Shaping a minibinder to the surface of FliS

A surface that mixes oily side chains with charged ones poses a chemical problem: a binder must cover the nonpolar groups closely while leaving the polar groups either a partner or access to water. Such a site occurs on FliS, a flagellar secretion chaperone from Desulfoluna, where several helices present leucine, isoleucine and phenylalanine among glutamates and arginines.

The target sequence is: MTPMTYSAYAASAAREDLPQDRILVMLYEGAIKFIHLAVRGIDEKRPALKGEYISKVLAILTELSAALDMERGGEIAENLAALYDYMVRRLTEANIKNDTAALREVETLIVSLKEGFAEASRIRRQSSVRQPEKPRESCGVCVAI

The starting binder, 63 residues long, is: MKKELSDDERRKKIKKALKKFKKALKNGKDEEEFEFFISFATKKDAKELLKFFAKIIDKKKKK

Predicted starting complex, target first:
């Protein structure tokens, strides 16, 4: 519940030219909030509320999965795609079975992704003061994943 | 491309993928490698993603 309309908020944010990593975090935060509302829907025996918010999380994850660049991302993009696909599967199962444990599992995965991007973004802002030190070894290690 | 993995195998694989991904973000968090991760994770234009996000928020109150 917000004091101002979220339409105006979103328009203002779009005008600010937000970086992609910030937008990713916002999408993850939205999904986490929607999962909490879906859990509340199950706990309060309100299936319409549950279905609405699970559908919103599914929409977010499906959009993020479609946004992956599988051609350039290699194994890392494959890992992200697998994570998104798994979460979509678990959400679908949770919706059918009213399984709050499955919802919390998905929440945990999304929180982990959000924290990873947020932490890396924070460190990147610090390191823009000084600089790039792992251009090649980091790439090799990433490939080994 | 899904195969008939058991639920336990699927969960284990997913946890491994998550750990590998988080390690990659941590180890290669210099500006160049982070930009690479972002460029494939959100290939769509930033404005498209923001419009999508706004629609998701708005839609819960469409009535």
């Amino acid at each position: 519940m917000t004091p101002m309309t979220y339409s105006a908020y979103a328009a203002s944010a779009a005008r600010e030219d937000l970086p992609q990593d910030r937008i990713l975090v916002m999408l993850y935060e939205g999904a986490i909030k929607f999962i909490h509302l879906a859990v509340r829907g199950i706990d309060e025996k309100r299936p319409a509320l549950k279905g609405e918010y699970i559908s919103k999380v599914l929409a977010i994850l499906t959009e993020l999965s479609a946004a992956l660049d599988m051609e350039r991302g290699g194994e890392i993009a494959e890992n992200l795609a697998a994570l998104y696909d798994y979460m979509v599967r678990r959400l679908t199962e949770a919706n059918i079975k009213n399984d709050t444990a499955a919802l919390r599992e998905v929440e945990t995965l999304i929180v982990s992704l959000k924290e990873g991007f947020a932490e890396a973004s924070r460190i990147r802002r610090q390191s823009s003061v000084r600089q790039p030190e792992k251009p090649r070894e980091s790439c090799g290690v990433c490939v080994a994943i | 491309m899904k195969k008939e993995l058991s639920d336990d195998e699927r969960r284990k694989k997913i946890k491994k993928a998550l750990k590998k991904f988080k390690k990659a973000l941590k180890n290669g968090k210099d500006e160049e490698e982070f930009e690479f991760f972002i460029s494939f994770a959100t290939k769509k234009d930033a404005k498209e993603l923001l419009k999508f996000f706004a629609k998701i928020i708005d839609k819960k109150k469409k009535k």

All structures and outcomes described here are computed predictions, plausible but untested by experiment.

The binder has three helices. The first runs from target Tyr86 toward Phe117 and Ala120, the second spans target Arg124 and Ile76, and the third lies against target Ile23, Leu27 and Ile60. Each trial mutates the running best, initially the starting binder, and is compared with it. Mutations always refer to binder residues.

Trial 1. Ala46→Arg/Leu49→Gln leaves predicted affinity about the same, and the starting binder is retained. In the third helix, Ala46 uses its backbone to hydrogen-bond with target Gln20, while Leu49 rests against target Ile23. Both replacements are more polar, but the variant cannot be placed reliably on the target, so their contacts are unknown.

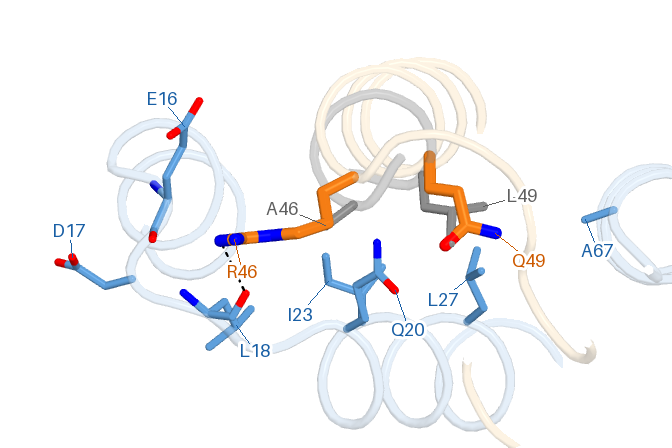
Ala46→Arg/Leu49→Gln near target Gln20, Ile23 and Leu27, with old side chains in gray, new ones in orange and target residues in blue. These views use one predicted model apiece and draw its polar contacts as dashes; the text goes by what most predictions agree on, which may be fewer bonds.

Trial 2. With Glu31→Leu/Lys43→Arg, predicted affinity falls, and the pair is dropped. Binder Glu31 only grazes target Arg124, whereas Lys43 lies against target Ala67 and Asp69 and pairs its backbone with that of Ala67. The variant's binding geometry is uncertain, leaving the loss unexplained.

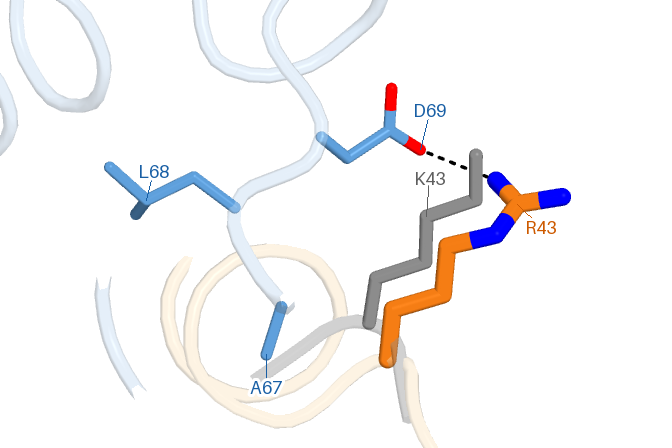
Lys43→Arg beside target Ala67, Leu68 and Asp69.

Trial 3. Arg10→Gln/Ile14→Val/Leu25→Ala/Phe52→Met brings a predicted gain and becomes the running best. In the first helix, Arg10 holds a positive charge near target Arg89; neutral Gln10 hydrogen-bonds to it instead and still touches target Tyr86. The other three side chains shrink and cover less: Val14 keeps target Tyr86 and Leu109, Ala25 keeps Gly116, and Met52 keeps Leu27 and Glu63. Relief of charge repulsion may contribute, but the four effects cannot be separated.

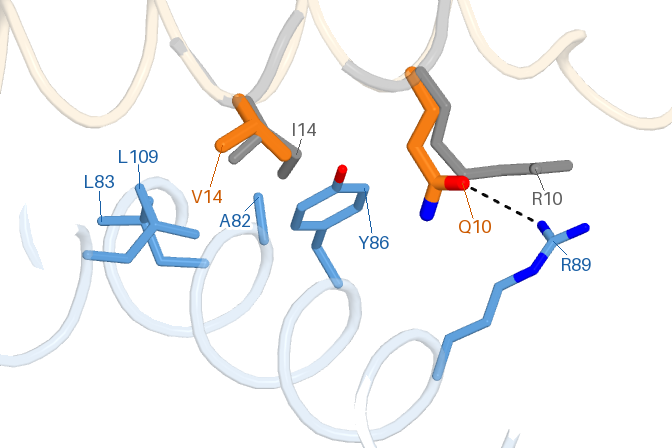
Ile14→Val and Arg10→Gln with target Tyr86, Arg89 and Leu109.

Trial 4. Leu49→Gln alone is expected to reduce affinity and is not kept. In the running best, this leucine meets target Leu27. An amide is plausibly a poorer partner for that hydrocarbon, although the model gives no dependable position for the glutamine.

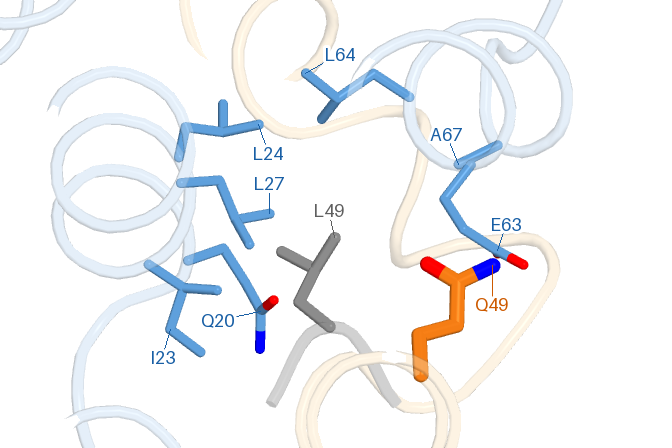
Leu49→Gln among target Ile23, Leu24 and Leu27.

Trial 5. Gly28→Val produces a large predicted gain and is carried forward. The glycine, in the loop after the first helix, makes only glancing contact with target Ile123. Valine supplies a branched nonpolar side chain that settles against target Ala120. This single mutation accounts for the gain, probably by covering surface that glycine cannot reach.

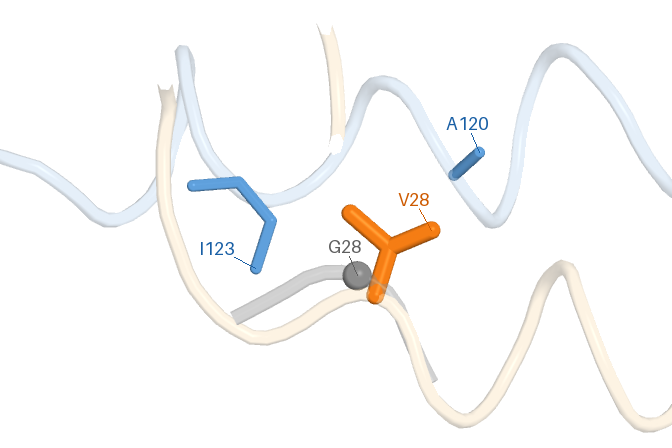
Gly28→Val near target Ala120 and Ile123.

Trial 6. Lys26→Arg/Phe34→Trp gives a predicted loss, so the running best stands. Arginine touches target Glu119 just as lysine does. In the second helix, tryptophan meets the same target residues as phenylalanine: Asp21, Ala120, Ser121 and Arg124. The larger ring finds no new partner, and these contacts do not explain the decline.

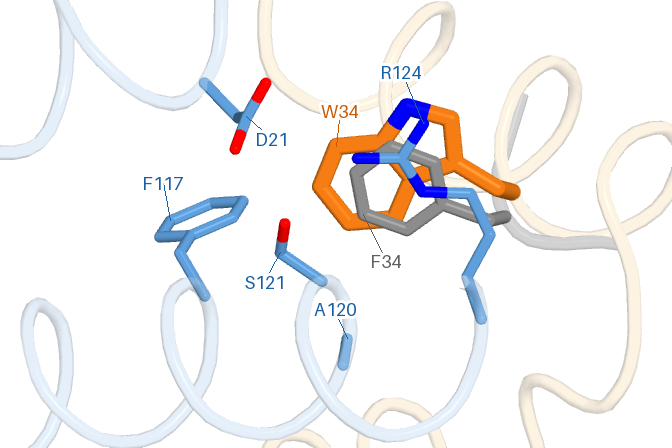
Phe34→Trp with target Asp21, Ala120, Ser121 and Arg124.

Trial 7. After Met52→Arg, predicted affinity falls, and methionine stays. From the third helix, Met52 contacts target Leu27, Glu63 and Leu64. Arginine forms a salt bridge with Glu63 but leaves both leucines. The new charge pair apparently does not repay the lost nonpolar contact.

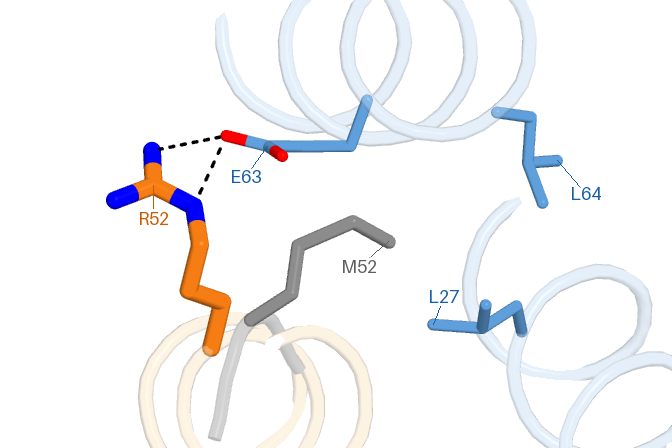
Met52→Arg beside target Leu27, Glu63 and Leu64.

Trial 8. Val14→Ile/Leu49→Phe is expected to reduce affinity greatly and is discarded. Ile14 adds target Ala82 and Leu83 to its neighbors, while Phe49 gives up target Gln20 and reaches Leu24, Leu64 and Ala67. Touching more residues need not mean fitting better. The added bulk may strain the interface, but neither mutation can be singled out.

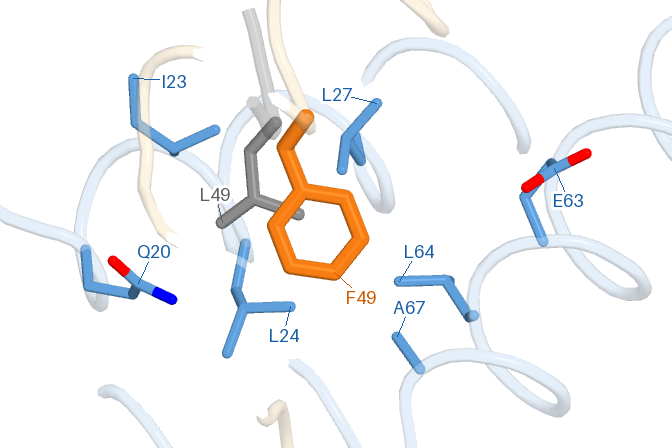
Leu49→Phe among target Ile23, Leu24, Leu27, Leu64 and Ala67.

Trial 9. With Asp45→Ser/Phe53→Tyr, predicted affinity rises, and both enter the running best. Tyr53 preserves the ring's contacts with target Met26 and Leu27 and extends to Tyr6 and Ala10. Binder loop residue 45 only brushes target Gln20 in either form, but its neighbor Lys44 gains a salt bridge with target Glu63. Either the longer aromatic side chain or the removal of a negative charge could be responsible.

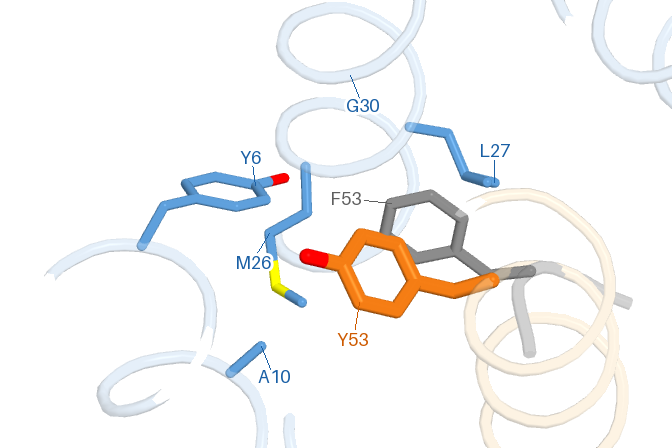
Phe53→Tyr with target Tyr6, Ala10, Met26 and Leu27.

Trial 10. Val28→Ala/Phe34→Leu leads to a predicted loss and is set aside. Alanine loses valine's contact with target Ala120. Leucine still reaches target Ala120 and Arg124, but not Asp21 or Ser121. Both mutations withdraw bulk from the same patch, so poorer coverage is a likely cause, consistent with trial 5.

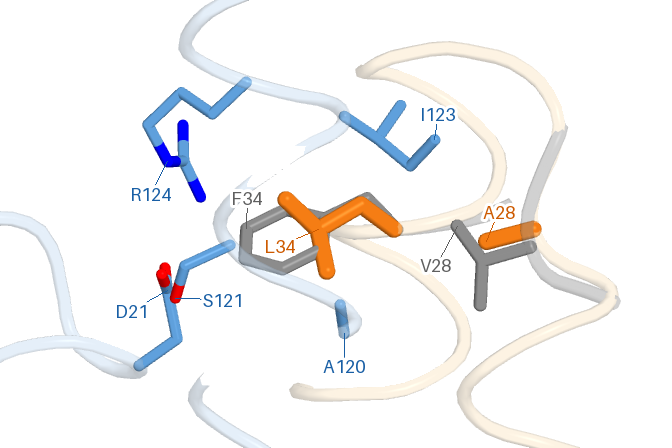
Phe34→Leu and Val28→Ala near target Asp21, Ala120, Ile123 and Arg124.

Trial 11. Leu49→Gln, applied to the present running best, makes predicted affinity fall steeply, and leucine is retained. Here Leu49 lies against target Gln20, Ile23 and Leu24, whereas glutamine touches only Leu27. Binder Met52 also loses target Ile60 and Leu64, and the salt bridge from Lys44 to target Glu63 breaks. The leucine seems to help seat its neighbors.

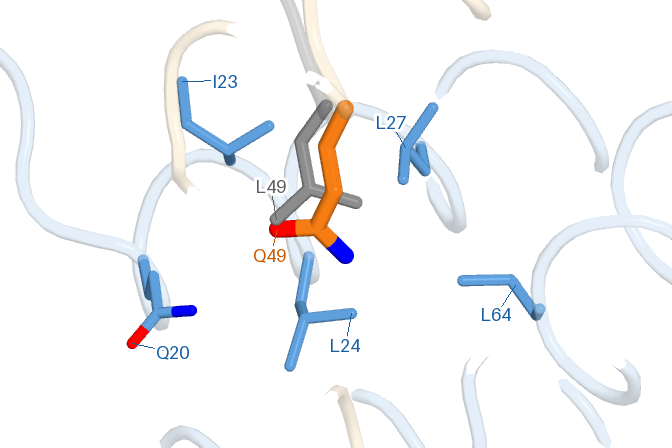
Leu49→Gln with target Gln20, Ile23, Leu24, Leu27 and Leu64.

Trial 12. Ala46→Arg is expected to enhance affinity and joins the running best. Alanine scarcely reaches the target here. Arginine hydrogen-bonds to the backbone of target Glu16 and Leu18 and lies along Pro19 and Gln20. Its length and hydrogen-bond donors probably suit the carbonyl groups of this stretch. In trial 1, the accompanying Leu49→Gln may have masked a benefit, although the rest of the binder also differed.

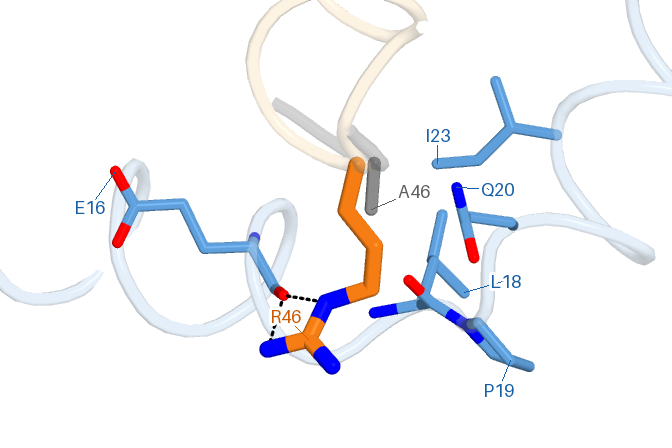
Ala46→Arg beside target Glu16, Leu18, Pro19 and Gln20.

Trial 13. Leu49→Gln, now with Arg46 in place, causes a large predicted loss and is rejected. Glutamine keeps target Ile23 but loses Gln20 and Leu24, and binder Arg46 slips away from target Pro19. The likely cost is again a polar amide on a largely hydrocarbon surface.

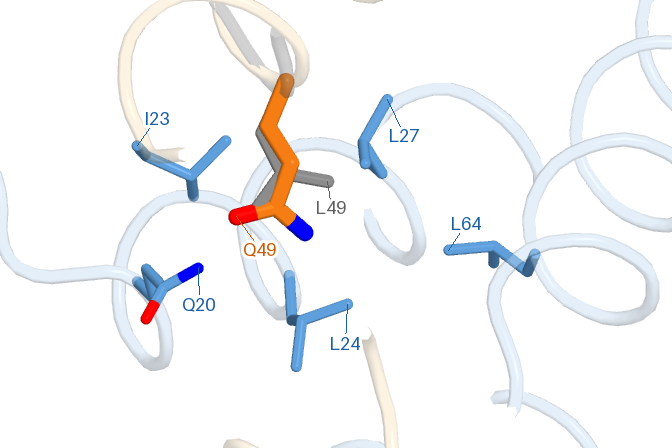
Leu49→Gln near target Gln20, Ile23 and Leu24.

Trial 14. With Leu18→Val/Phe21→Val/Ala25→Trp/Phe34→Met, predicted affinity falls sharply, and none is kept. Binder Phe21 spans target Leu80, Leu113, Gly116 and Phe117, of which valine retains only Leu80. Val18 loses target Ser112, and Met34 holds only target Ala120 and Arg124. Trp25 reaches target Phe117 and Ala120, but binder Val28 and Phe37 lose their contacts with Ala120. Bulk added in one place apparently fails to replace bulk removed elsewhere.

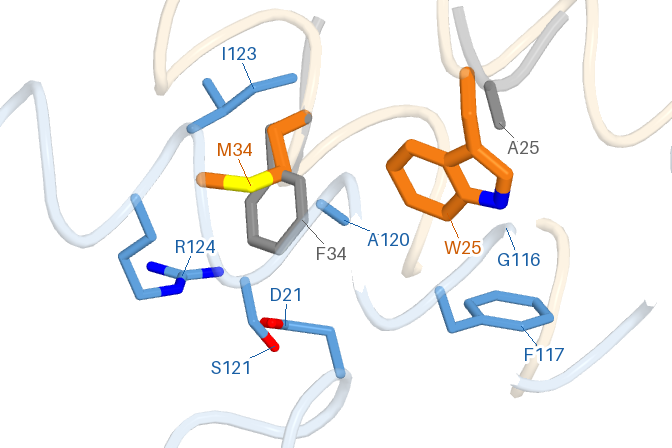
Phe34→Met and Ala25→Trp with target Gly116, Phe117, Ala120 and Arg124.

Trial 15. Ser39→Phe/Phe40→Leu/Ala41→Met/Lys44→Arg yields a large predicted loss, leaving the running best unchanged. Phe39 now leans on target Arg72, and Met41 adds target Leu80. However, Leu40 lacks the hydrogen bond joining the backbones of Phe40 and target Asp69, and Arg44 lacks lysine's salt bridge to target Glu63. The larger side chains may displace the end of the second helix and the loop beyond it, though no single cause is isolated.

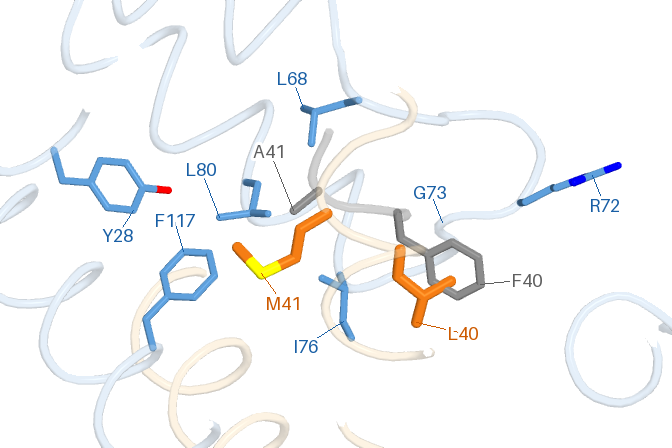
Phe40→Leu and Ala41→Met among target Gly73, Ile76, Leu80 and Phe117.

Trial 16. Leu18→Phe/Phe21→Tyr is expected to reduce affinity substantially and is not adopted. Both side chains keep their target neighbors, and Tyr21 adds hydrogen bonds to the backbone of target Leu113 and Phe117. Meanwhile, binder Lys22 loses its salt bridge with target Glu115. Crowding or the cost of burying a hydroxyl could outweigh the new bonds, but the contacts do not settle the matter.

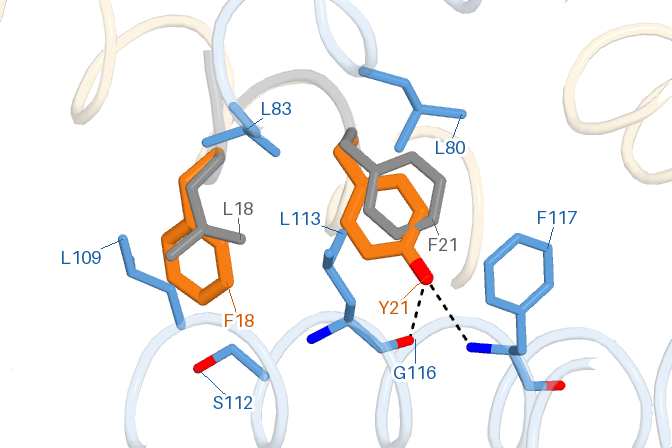
Phe21→Tyr and Leu18→Phe with target Leu80, Leu83, Leu113 and Phe117.

Trial 17. Leu18→His/Ala25→Lys brings a large predicted loss and is dropped. Histidine keeps target Leu83, adds Leu109 and hydrogen-bonds to Ser112. Lysine remains against target Gly116 but lacks alanine's backbone hydrogen bond to Arg122, while binder Phe37 loses target Ile76 and Ala120. Polar groups on this mostly nonpolar face probably pay more to shed water than they recover.

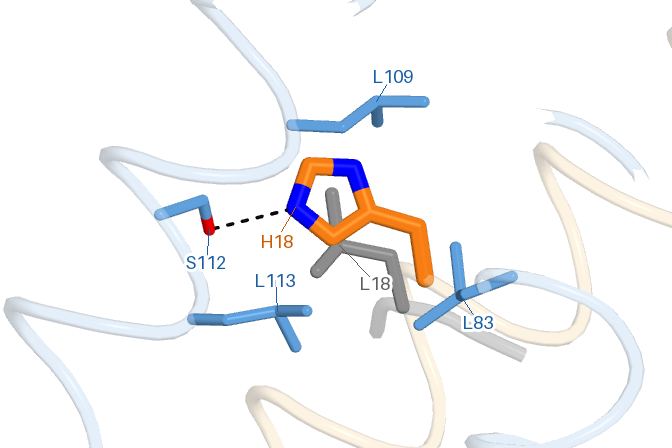
Leu18→His beside target Leu83, Leu109 and Ser112.

Trial 18. With Lys2→Leu/Phe40→Ala, predicted affinity rises, and both are kept. Binder residue 2 has no persistent target contact in either form. Ala40 preserves the backbone hydrogen bond to target Asp69 and still touches Gly73 and Ile76. It gives up target Arg72, but binder Phe36 now lies against Arg72, Gly73 and Ile76. Removing one ring may let another settle, although a contribution from Leu2 cannot be excluded.

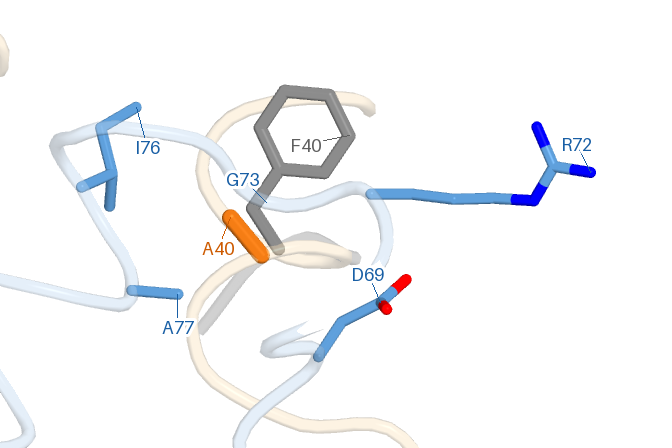
Phe40→Ala near target Asp69, Arg72, Gly73 and Ile76.

The design from trial 18 is the best overall, with predicted affinity far above that of the starting binder. It carries Lys2→Leu, Arg10→Gln, Ile14→Val, Leu25→Ala, Gly28→Val, Phe40→Ala, Asp45→Ser, Ala46→Arg, Phe52→Met and Phe53→Tyr.

Its sequence is: MLKELSDDEQRKKVKKALKKFKKAAKNVKDEEEFEFFISAATKKSRKELLKMYAKIIDKKKKK

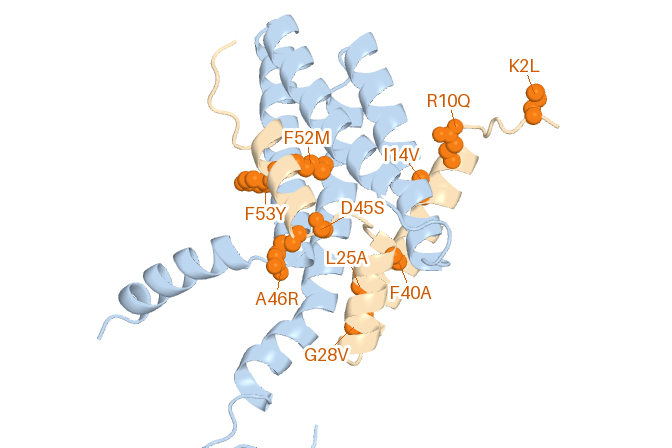
The final complex, with the target in pale blue, the binder in pale orange and side chains that differ from the start as orange spheres.

For this target, the predictions favor nonpolar side chains of fitting size. Single mutations give the clearest support to binder Val28 against target Ala120, Leu49 against target Ile23 and Leu24, and Met52 against target Leu27 and Leu64. Combined mutations suggest, less directly, keeping binder Leu18, Phe21, Phe34 and Tyr53, with small residues at positions 14, 25, 40 and 41.

Around these, the predictions favor arginine at binder position 46, although its hydrogen bonds do not persist in the final model, where it rests on target Leu18 and Ile23. The favored design also has neutral Gln10 in place of a positive charge near target Arg89, pairs Lys44 with target Glu63, and bonds the backbone at positions 40 and 43 to target Asp69 and Ala67. The changes to avoid are polar groups on the nonpolar patches, especially at binder positions 49 and 52, and probably larger rings at 18, 21, 34 and 49. In these models, an added hydrogen bond or salt bridge does not make up for disturbed nonpolar packing.